# Antibody Fv designs against a bacterial PIN domain nuclease

The target was the PIN domain nuclease of a bacterial toxin-antitoxin system.

Target (residues unprefixed): MRQVIDASVVLAWLLAERGGEAIEADGGPYCLSSVNLAEVLTKSVDRGLAVGEVMRLMKRLPIEHHDYARDDAALSAELRTATRVHGLSLGDRACLALGERLQLRVLTADAAWAAFDLGIDVHLIR

Starting Fv (heavy chain H:, light chain L:, each numbered sequentially): VH: QVQLVQSGAEVKKPGSSVKVSCKASGYISTSYFTHWVRQAPGQGLEWIGYINVRSGKAEYNQKFKDKATITADESTNTAYMELSSLRSEDTAVYYCARHDDDRDYWGQGTLVTVSS VL: DIQMTQSPSTLSASVGDRVTITCSASSSVLFFHWYQQKPGKAPKLLIYTIDDLFSGVPARFSGSGSGTEFTLTISSLQPDDFATYYCHQRLQQPYTFGQGTKVEVK

Backbone model:
């Protein structure tokens, strides 16, 4: 099932955390914004993990990479008003913008996203 | 080409300290983590800790938290490990290592012998 | 702590033999590696991230596994392969090695 994933979903799989089993090699494709890829790699470096090892492991998943484009920037800005109270980052809104643009479900491990009435189909992996 | 060159072998008395150096030569573009690993005679490999040589932040195996102090000098691209209050069971070869993308570099090892 | 348990501890083999070494982790890991070490030398990376052959390592070496169970295979043992092999995880601190498997001449 083609769906959008955020950094928390990739990290849960990568780090063998609870809920990470929701993404599978024979699932997907999983659409990932380049902004969320940057988040995955940044948090991995913060944990002492080599970027090359992380990228190599991610090739095991059917990830469909999407550049963060001008239209995504516009959608991210429009989402700011609805998400401001809950403090969603630019990266979070980039993920949601991709979901809106592709008209796909968005998977996340962040329970805070379930509190929004965004008109975007958001699903929690845990 | 990256090489890790360690300081020479040391013979120390119990209760003293030793500081082992690990100098990286060549460019190291994407990883800043220098790890320290020890191997006692006839024994396996044991991770001591690492340092991010850019930030100076070190992380330790709890077993070695009171034994080892890991530091770095970014200007010389050198990491250091100081072992304090040496005992005979600290006799081992100490390796530094760096894991840089799909590249894996190890120093030649430094034998530290603790004997009276 | 993630415990890494190798089997066997020692393996006697002849040139040409197929050699299999296993490693069991106490919890699931993806940052899993195999190292080779010869006496007086630093360890050498053989297999990176479970099953990726490191640059310059002969094709007779392969890795497999998932979750908590991993295998290093040498399809046809060569004289250069008599050494000690370690599995290693870099997922959770403290980063840990298996106890080692010595492959020696029969």
């Amino acid at each position: 099932m083609r769906q959008v994933i955020d950094a928390s979903v990739v990290l849960a799989w990568l780090l063998a955390e609870r809920g990470g089993e929701a993404i599978e090699a024979d699932g997907g494709p999983y659409c990932l914004s380049s902004v969320n890829l940057a988040e995955v790699l940044t948090k991995s470096v913060d944990r002492g993990l080599a970027v090359g090892e992380v990228m190599r492991l991610m090739k095991r998943l059917p990830i469909e990479h999407h550049d963060y484009a001008r239209d995504d920037a516009a959608l991210s800005a429009e989402l700011r008003t609805a998400t401001r109270v809950h403090g969603l980052s630019l990266g979070d809104r980039a993920c949601l913008a991709l979901g809106e643009r592709l008209q796909l479900r968005v998977l996340t491990a962040d329970a805070a996203w379930a509190a929004f009435d965004l008109g975007i189909d958001v699903h929690l992996i845990r | 080409q990256v090489q890790l060159v360690q300081s020479g072998a040391e013979v120390k008395k119990p209760g003293s300290s030793v500081k082992v150096s690990c100098k990286a030569s060549g460019y190291i573009s994407t990883s800043y983590f220098t790890h320290w690993v020890r191997q006692a005679p006839g024994q396996g490999l044991e991770w001591i800790g690492y340092i991010n040589v850019r930030s100076g932040k070190a992380e330790y195996n709890q077993k070695f938290k009171d034994k080892a102090t890991i530091t770095a000098d970014e200007s010389t691209n050198t990491a250091y490990m100081e072992l304090s209050s040496l005992r005979s069971e600290d006799t081992a070869v100490y390796y530094c290592a760096r894991h840089d993308d799909d590249r894996d570099y190890w120093g030649q090892g430094t034998l530290v012998t603790v004997s009276s | 702590d993630i415990q890494m348990t190798q089997s066997p501890s020692t393996l006697s083999a002849s040139v040409g033999d197929r050699v299999t070494i296993t490693c069991s982790a106490s919890s699931s890991v993806l940052f899993f590696h195999w190292y080779q070490q010869k006496p007086g030398k630093a360890p050498k990376l053989l297999i990176y991230t479970i099953d990726d052959l490191f640059s310059g390592v002969p094709a007779r070496f392969s890795g497999s596994g998932s979750g908590t169970e991993f295998t290093l295979t040498i399809s046809s043992l060569q004289p250069d392969d008599f050494a000690t092999y370690y599995c290693h995880q870099r997922l959770q601190q403290p980063y840990t090695f298996g106890q080692g498997t010595k492959v020696e001449v029969k």

All structures and binding effects described here were computed, not observed experimentally.

## CDR-L1 and CDR-L3

After L:L30Y + L:L91F, the binder was predicted to bind more loosely than the starting baseline. L:Leu30 in CDR-L1 had rested against Trp13, Leu14 and Leu57, and L:Leu91 in CDR-L3 against Leu15. The mutant could not be docked reliably. The rings may have crowded this surface, but neither could be blamed individually.

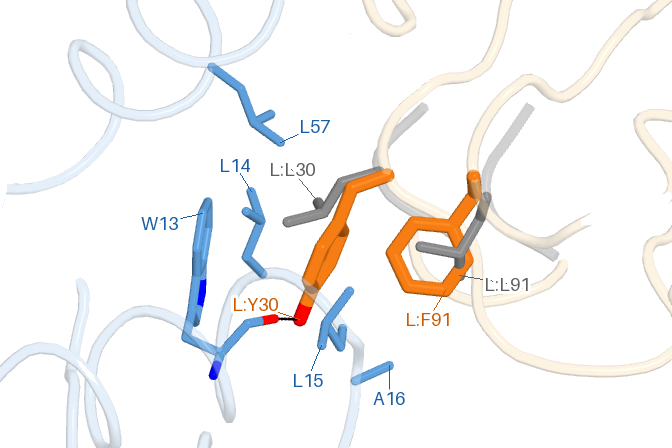
L:L30Y + L:L91F near Trp13, Leu14, Leu15 and Leu57, with old side chains gray, new ones orange and target residues blue. Here and below, any dashes link polar atoms that lie close in one sampled model; the description keeps to bonds found in a majority of the models.

With L:L30R introduced alone, binding was expected to improve, and this design became the baseline. Arginine gave up Leu57 but kept Trp13 and Leu14, adding a hydrogen bond to the Trp13 backbone. Its long stem probably replaced leucine's nonpolar surface while its tip reached a carbonyl. Elsewhere, H:Phe33 gained Leu49 and Ala50.

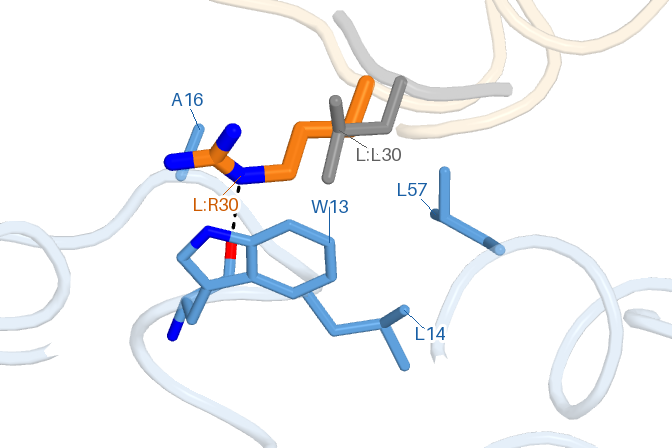
L:L30R beside Trp13, Leu14 and Leu57.

## CDR-H1 and the Gly48 loop

The H:F33L variant's affinity was estimated to be lower than the baseline's. H:Phe33 had spanned Val45, at a helix end, and the loop residues Gly48, Leu49 and Ala50. Leucine reached only Gly48, suggesting that it covered this patch less well.

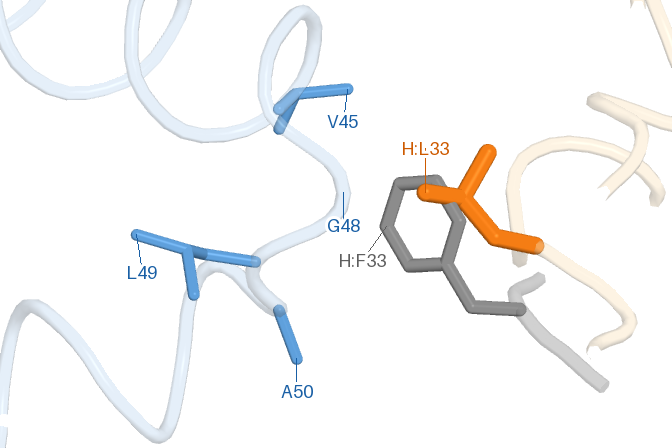
H:F33L with Val45, Gly48, Leu49 and Ala50.

Computation placed H:F33Y far below the baseline. No dependable pose emerged to compare with phenylalanine's fit along the loop. Tyrosine differs only by a hydroxyl, which may have been hard to accommodate in this largely nonpolar site.

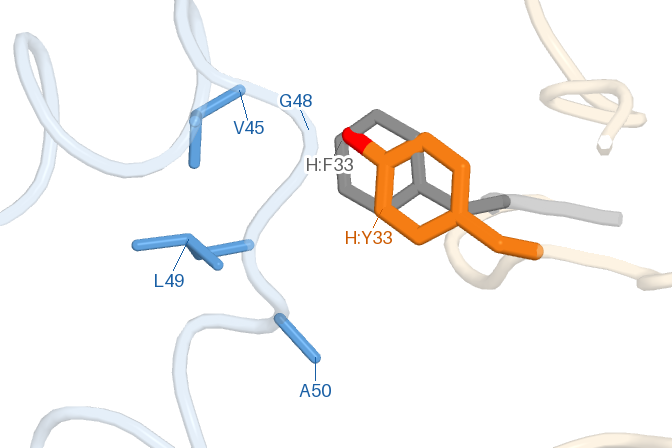
H:F33Y with Val45, Gly48, Leu49 and Ala50.

## Around the Gly52–Arg60 helix

After H:D101E in CDR-H3, the binder was predicted to bind as before. Aspartate had touched Gly52 and formed a salt bridge with Arg56. The longer glutamate paired with Lys59, lay against Gly52 and Arg56, and made a backbone hydrogen bond with Arg56, while H:Asp102 took over the Arg56 salt bridge. The rearrangement brought no net gain and was not retained.

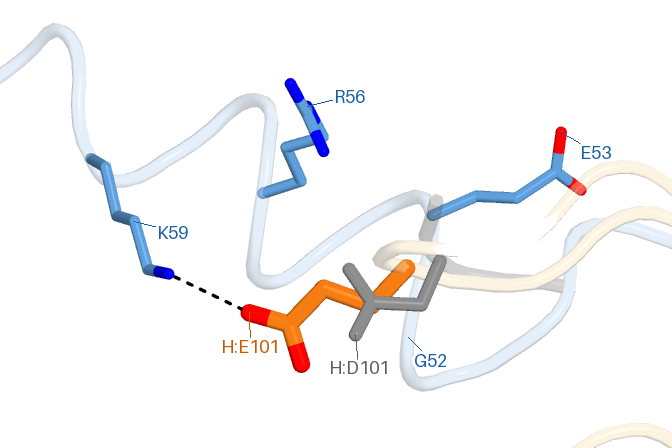
H:D101E among Gly52, Glu53, Arg56 and Lys59.

With the framework mutation L:Y48H, binding was expected to stay about the same, so tyrosine remained. Histidine preserved the hydrogen bond to Glu53 and the contact with Arg56, but no longer packed against Glu53. L:Phe54 gained Arg56 as H:Asp101 lost its salt bridge. Either polar ring appeared adequate.

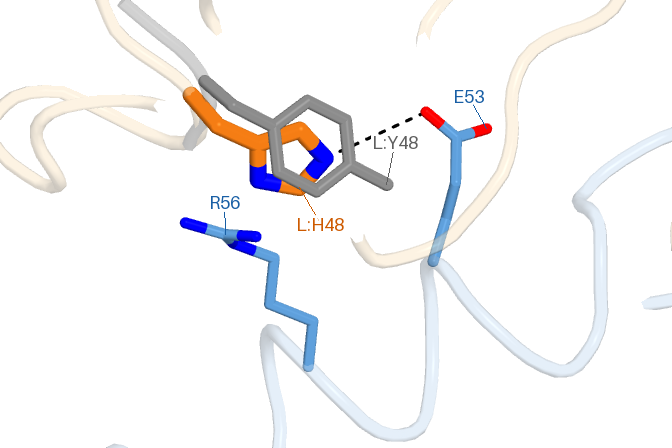
L:Y48H next to Glu53 and Arg56.

The H:D102E variant's estimated affinity was close to the baseline's, and it was set aside. Both acids only grazed Arg56, so lengthening this CDR-H3 side chain added no firm interaction.

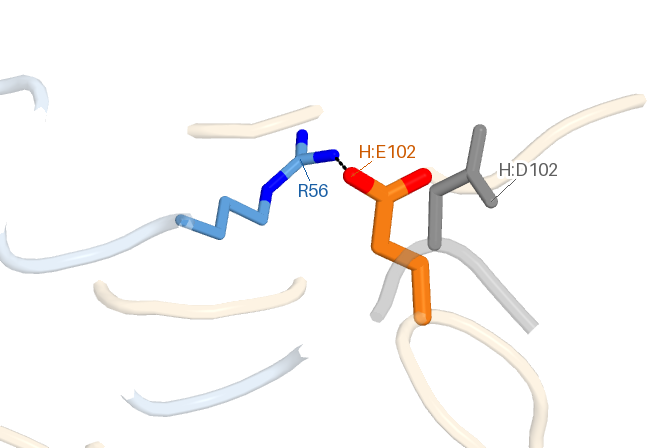
H:D102E near Arg56.

## CDR-H1, CDR-H3 and CDR-L3

Computation placed H:S31N level with the baseline, which stood. Asparagine turned serine's marginal approach to Ala50 into a real contact from CDR-H1. L:Tyr48 gained a hydrogen bond to the Glu53 backbone and L:Phe54 met Arg56, but H:Asp101 traded its Arg56 salt bridge for simple packing. These shifts may have cancelled.

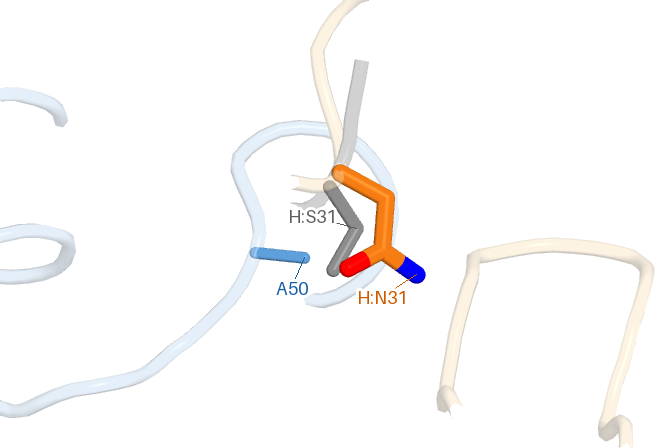
H:S31N beside Ala50.

After H:D101G + L:L91N, the binder was predicted to bind far more tightly, and both mutations entered the baseline. Glycine surrendered the Gly52 contact and Arg56 salt bridge for a backbone hydrogen bond with Arg56. L:Asn91 stayed against Leu15 and, unlike leucine, could also hydrogen-bond to its backbone.

H:His99 gained Glu53, L:Tyr48 bonded to the Glu53 backbone, and L:Phe54 met Arg56, whereas L:Phe31 lost Glu53 and Val54. Removing a side chain may have let CDR-H3 settle against the helix, although this design could not separate the mutations' contributions.

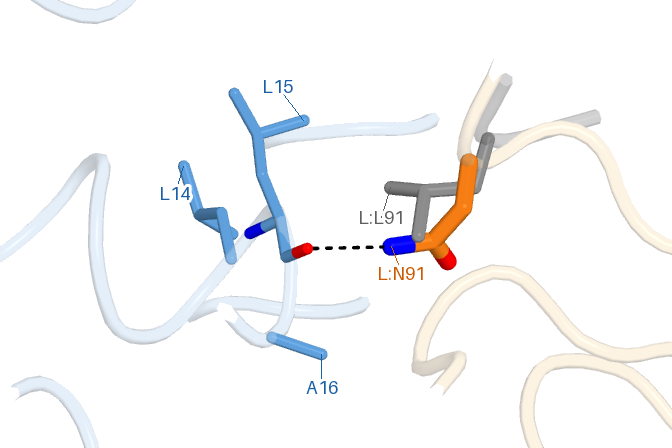
L:L91N with Leu14, Leu15 and Ala16.

With L:Y95R in CDR-L3, binding was expected to change little, and the baseline was kept. Tyrosine's hydrogen bond to the Arg47 backbone gave way to one from arginine to the Gly48 backbone, apparently an even exchange. A new H:Asp102–Arg56 salt bridge and renewed L:Phe31–Val54 contact did not tip the balance.

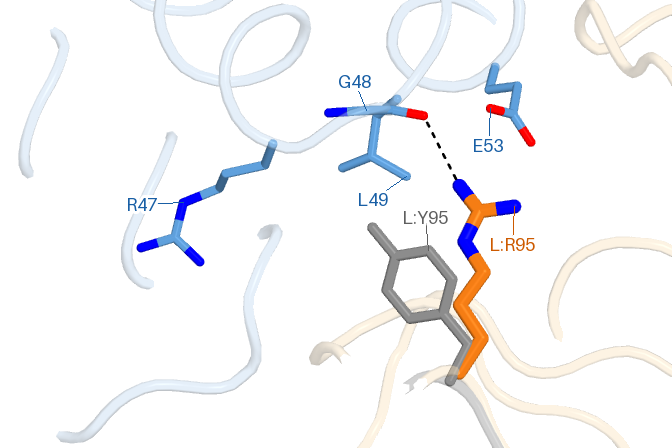
L:Y95R near Arg47, Gly48, Leu49 and Glu53.

The H:G101D reversion's affinity was estimated to be lower than the baseline's. Aspartate touched Gly52 again but lost the backbone hydrogen bond without recovering its salt bridge. H:His99 left Glu53 and H:Phe33 left Leu49 and Ala50, although L:Phe31 regained Glu53 and Val54. Since L:Asn91 was still present, this showed that glycine itself contributed.

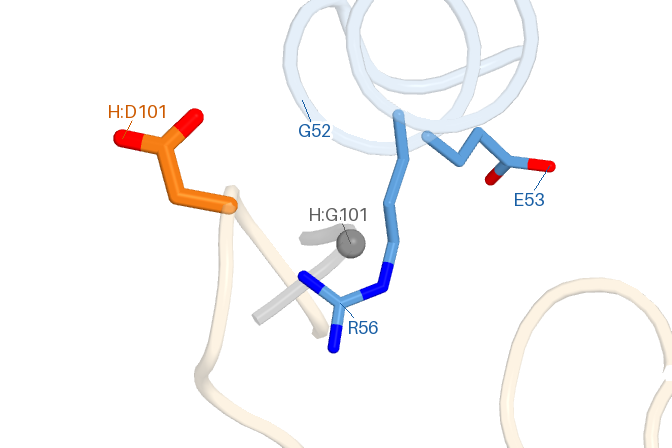
H:G101D with Gly52, Glu53 and Arg56.

Retested on the current baseline, H:F33Y again fell far below it in the calculations. Tyrosine kept Val45 and Gly48 and hydrogen-bonded to the Val45 backbone, but lost Leu49 and Ala50. The H:His99 contact and the backbone hydrogen bonds of H:Gly101 and L:Tyr48 also disappeared, despite light-chain gains at Glu53 and Val54. Accommodating the hydroxyl may have displaced the heavy chain.

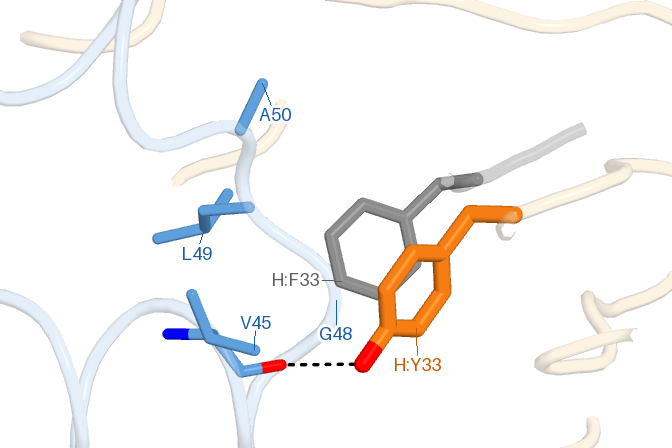
H:F33Y against Val45, Gly48, Leu49 and Ala50.

## CDR-H3 and CDR-L2

After H:G101Y + L:L53W, the binder was predicted to bind far more loosely. Tyrosine leaned on Gly52 in place of glycine's hydrogen bond with Arg56. In CDR-L2, leucine had skimmed Arg56, and tryptophan found no stable partner. H:Phe33 lost Leu49 and Ala50, and L:Gln93 its bond to the Arg47 backbone, though L:Phe31 and L:Ile50 gained helix contacts. Bulk at H:101 was a plausible cause, but was not isolated.

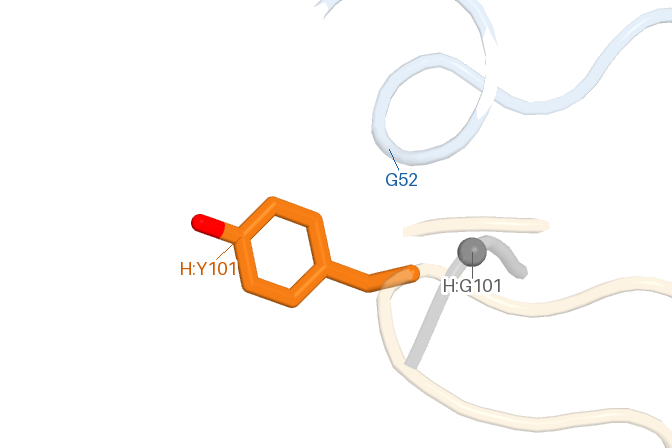
H:G101Y near Gly52, with the old binder superimposed on the new pose.

With H:D100E in CDR-H3, binding was expected to weaken. Aspartate had only brushed Ala50, Gly52 and Glu53, and glutamate brushed Ala50 alone. The larger changes were indirect: H:Phe33 lost Leu49 and Ala50, and H:Tyr50 lost a hydrogen bond to the Gly48 backbone, while the light chain gained contacts at Glu53 and Val54. The longer acid may have shifted the docking geometry.

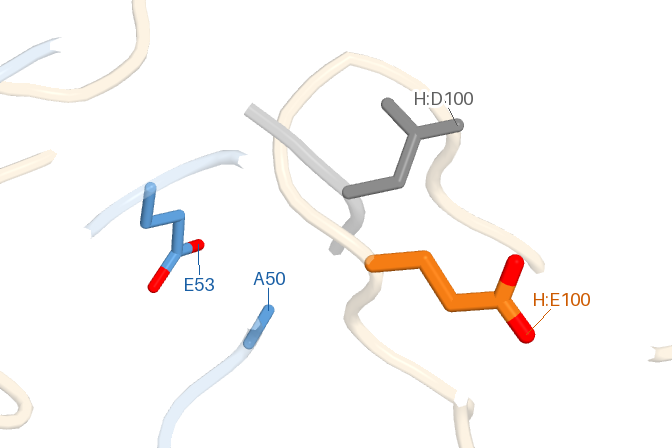
H:D100E near Ala50 and Glu53.

## Either side of Gly48

The L:Y95F variant's affinity was estimated to be higher than the baseline's, and the mutation was carried forward. Removing the hydroxyl eliminated the hydrogen bond to the Arg47 backbone, leaving the ring in faint contact with Arg47 and Gly48. L:Phe31 regained Val54, but that had also happened with L:Y95R, so the contacts did not explain the improvement.

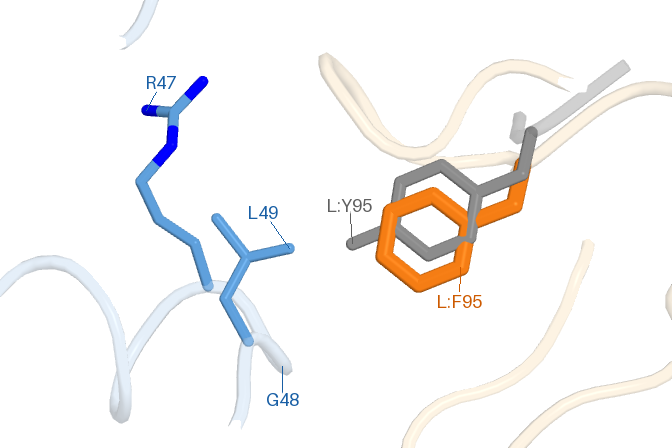
L:Y95F beside Arg47, Gly48 and Leu49.

On this baseline, computation placed H:F33L about level, and phenylalanine was retained. Leucine lost Val45 and Ala50 but this time held Leu49 as well as Gly48. That fuller coverage may explain why it was tolerated better than before.

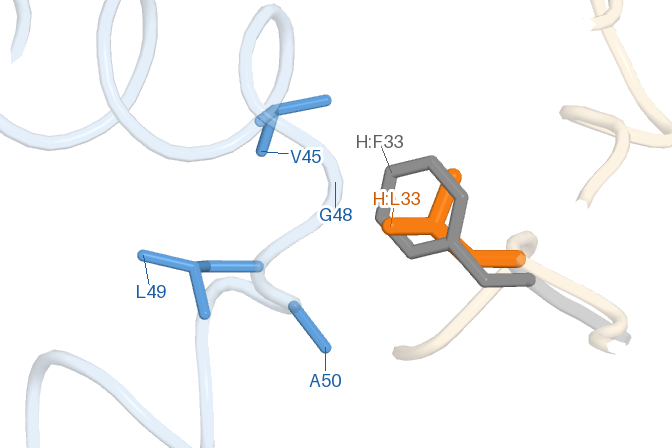
H:F33L alongside Val45, Gly48, Leu49 and Ala50.

## The resulting interface

The best design combined H:D101G + L:L30R + L:L91N + L:Y95F. It was predicted to bind far better than the starting Fv, with a confidently modelled interface.

Final sequence: VH: QVQLVQSGAEVKKPGSSVKVSCKASGYISTSYFTHWVRQAPGQGLEWIGYINVRSGKAEYNQKFKDKATITADESTNTAYMELSSLRSEDTAVYYCARHDGDRDYWGQGTLVTVSS VL: DIQMTQSPSTLSASVGDRVTITCSASSSVRFFHWYQQKPGKAPKLLIYTIDDLFSGVPARFSGSGSGTEFTLTISSLQPDDFATYYCHQRNQQPFTFGQGTKVEVK

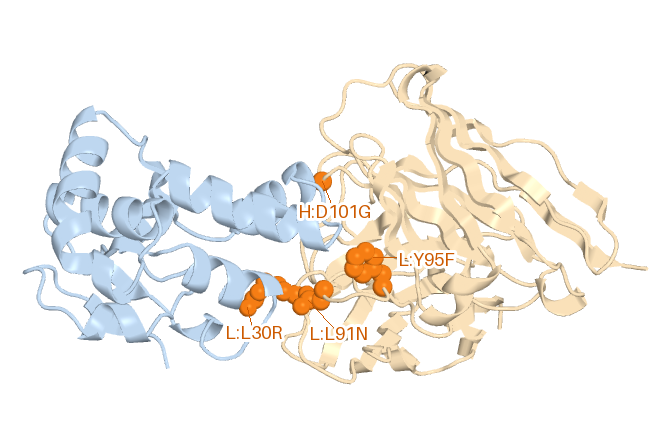
The final complex, with the target pale blue, the binder pale orange and side chains differing from the start as orange spheres.

The predictions favored nonpolar cover for the Val45–Ala50 stretch, supplied by H:Phe33 with H:Tyr50 at Gly48. Leucine at H:33 was at best neutral. On the light chain, L:Phe31 covered Leu14, Leu49, Val54 and Leu57, and L:Thr49 also met Leu57. Around Trp13–Leu15, the preferred design used side chains that both packed and donated hydrogen bonds to the target backbone, namely L:Arg30 and L:Asn91. L:Gln93 likewise bonded to the Arg47 backbone, whereas L:95 did best as phenylalanine.

The charged helix was matched by opposite charges, with L:Arg90 at Glu53, L:Asp52 at Arg56 and L:Asp51 at Arg60, supported by the rings of L:Tyr48, L:Phe54 and H:His99. At H:101, however, the predictions favored glycine over an acid. They disfavored tyrosine at H:33, glutamate at H:100, and the paired aromatic mutations at L:30 with L:91 and at H:101 with L:53.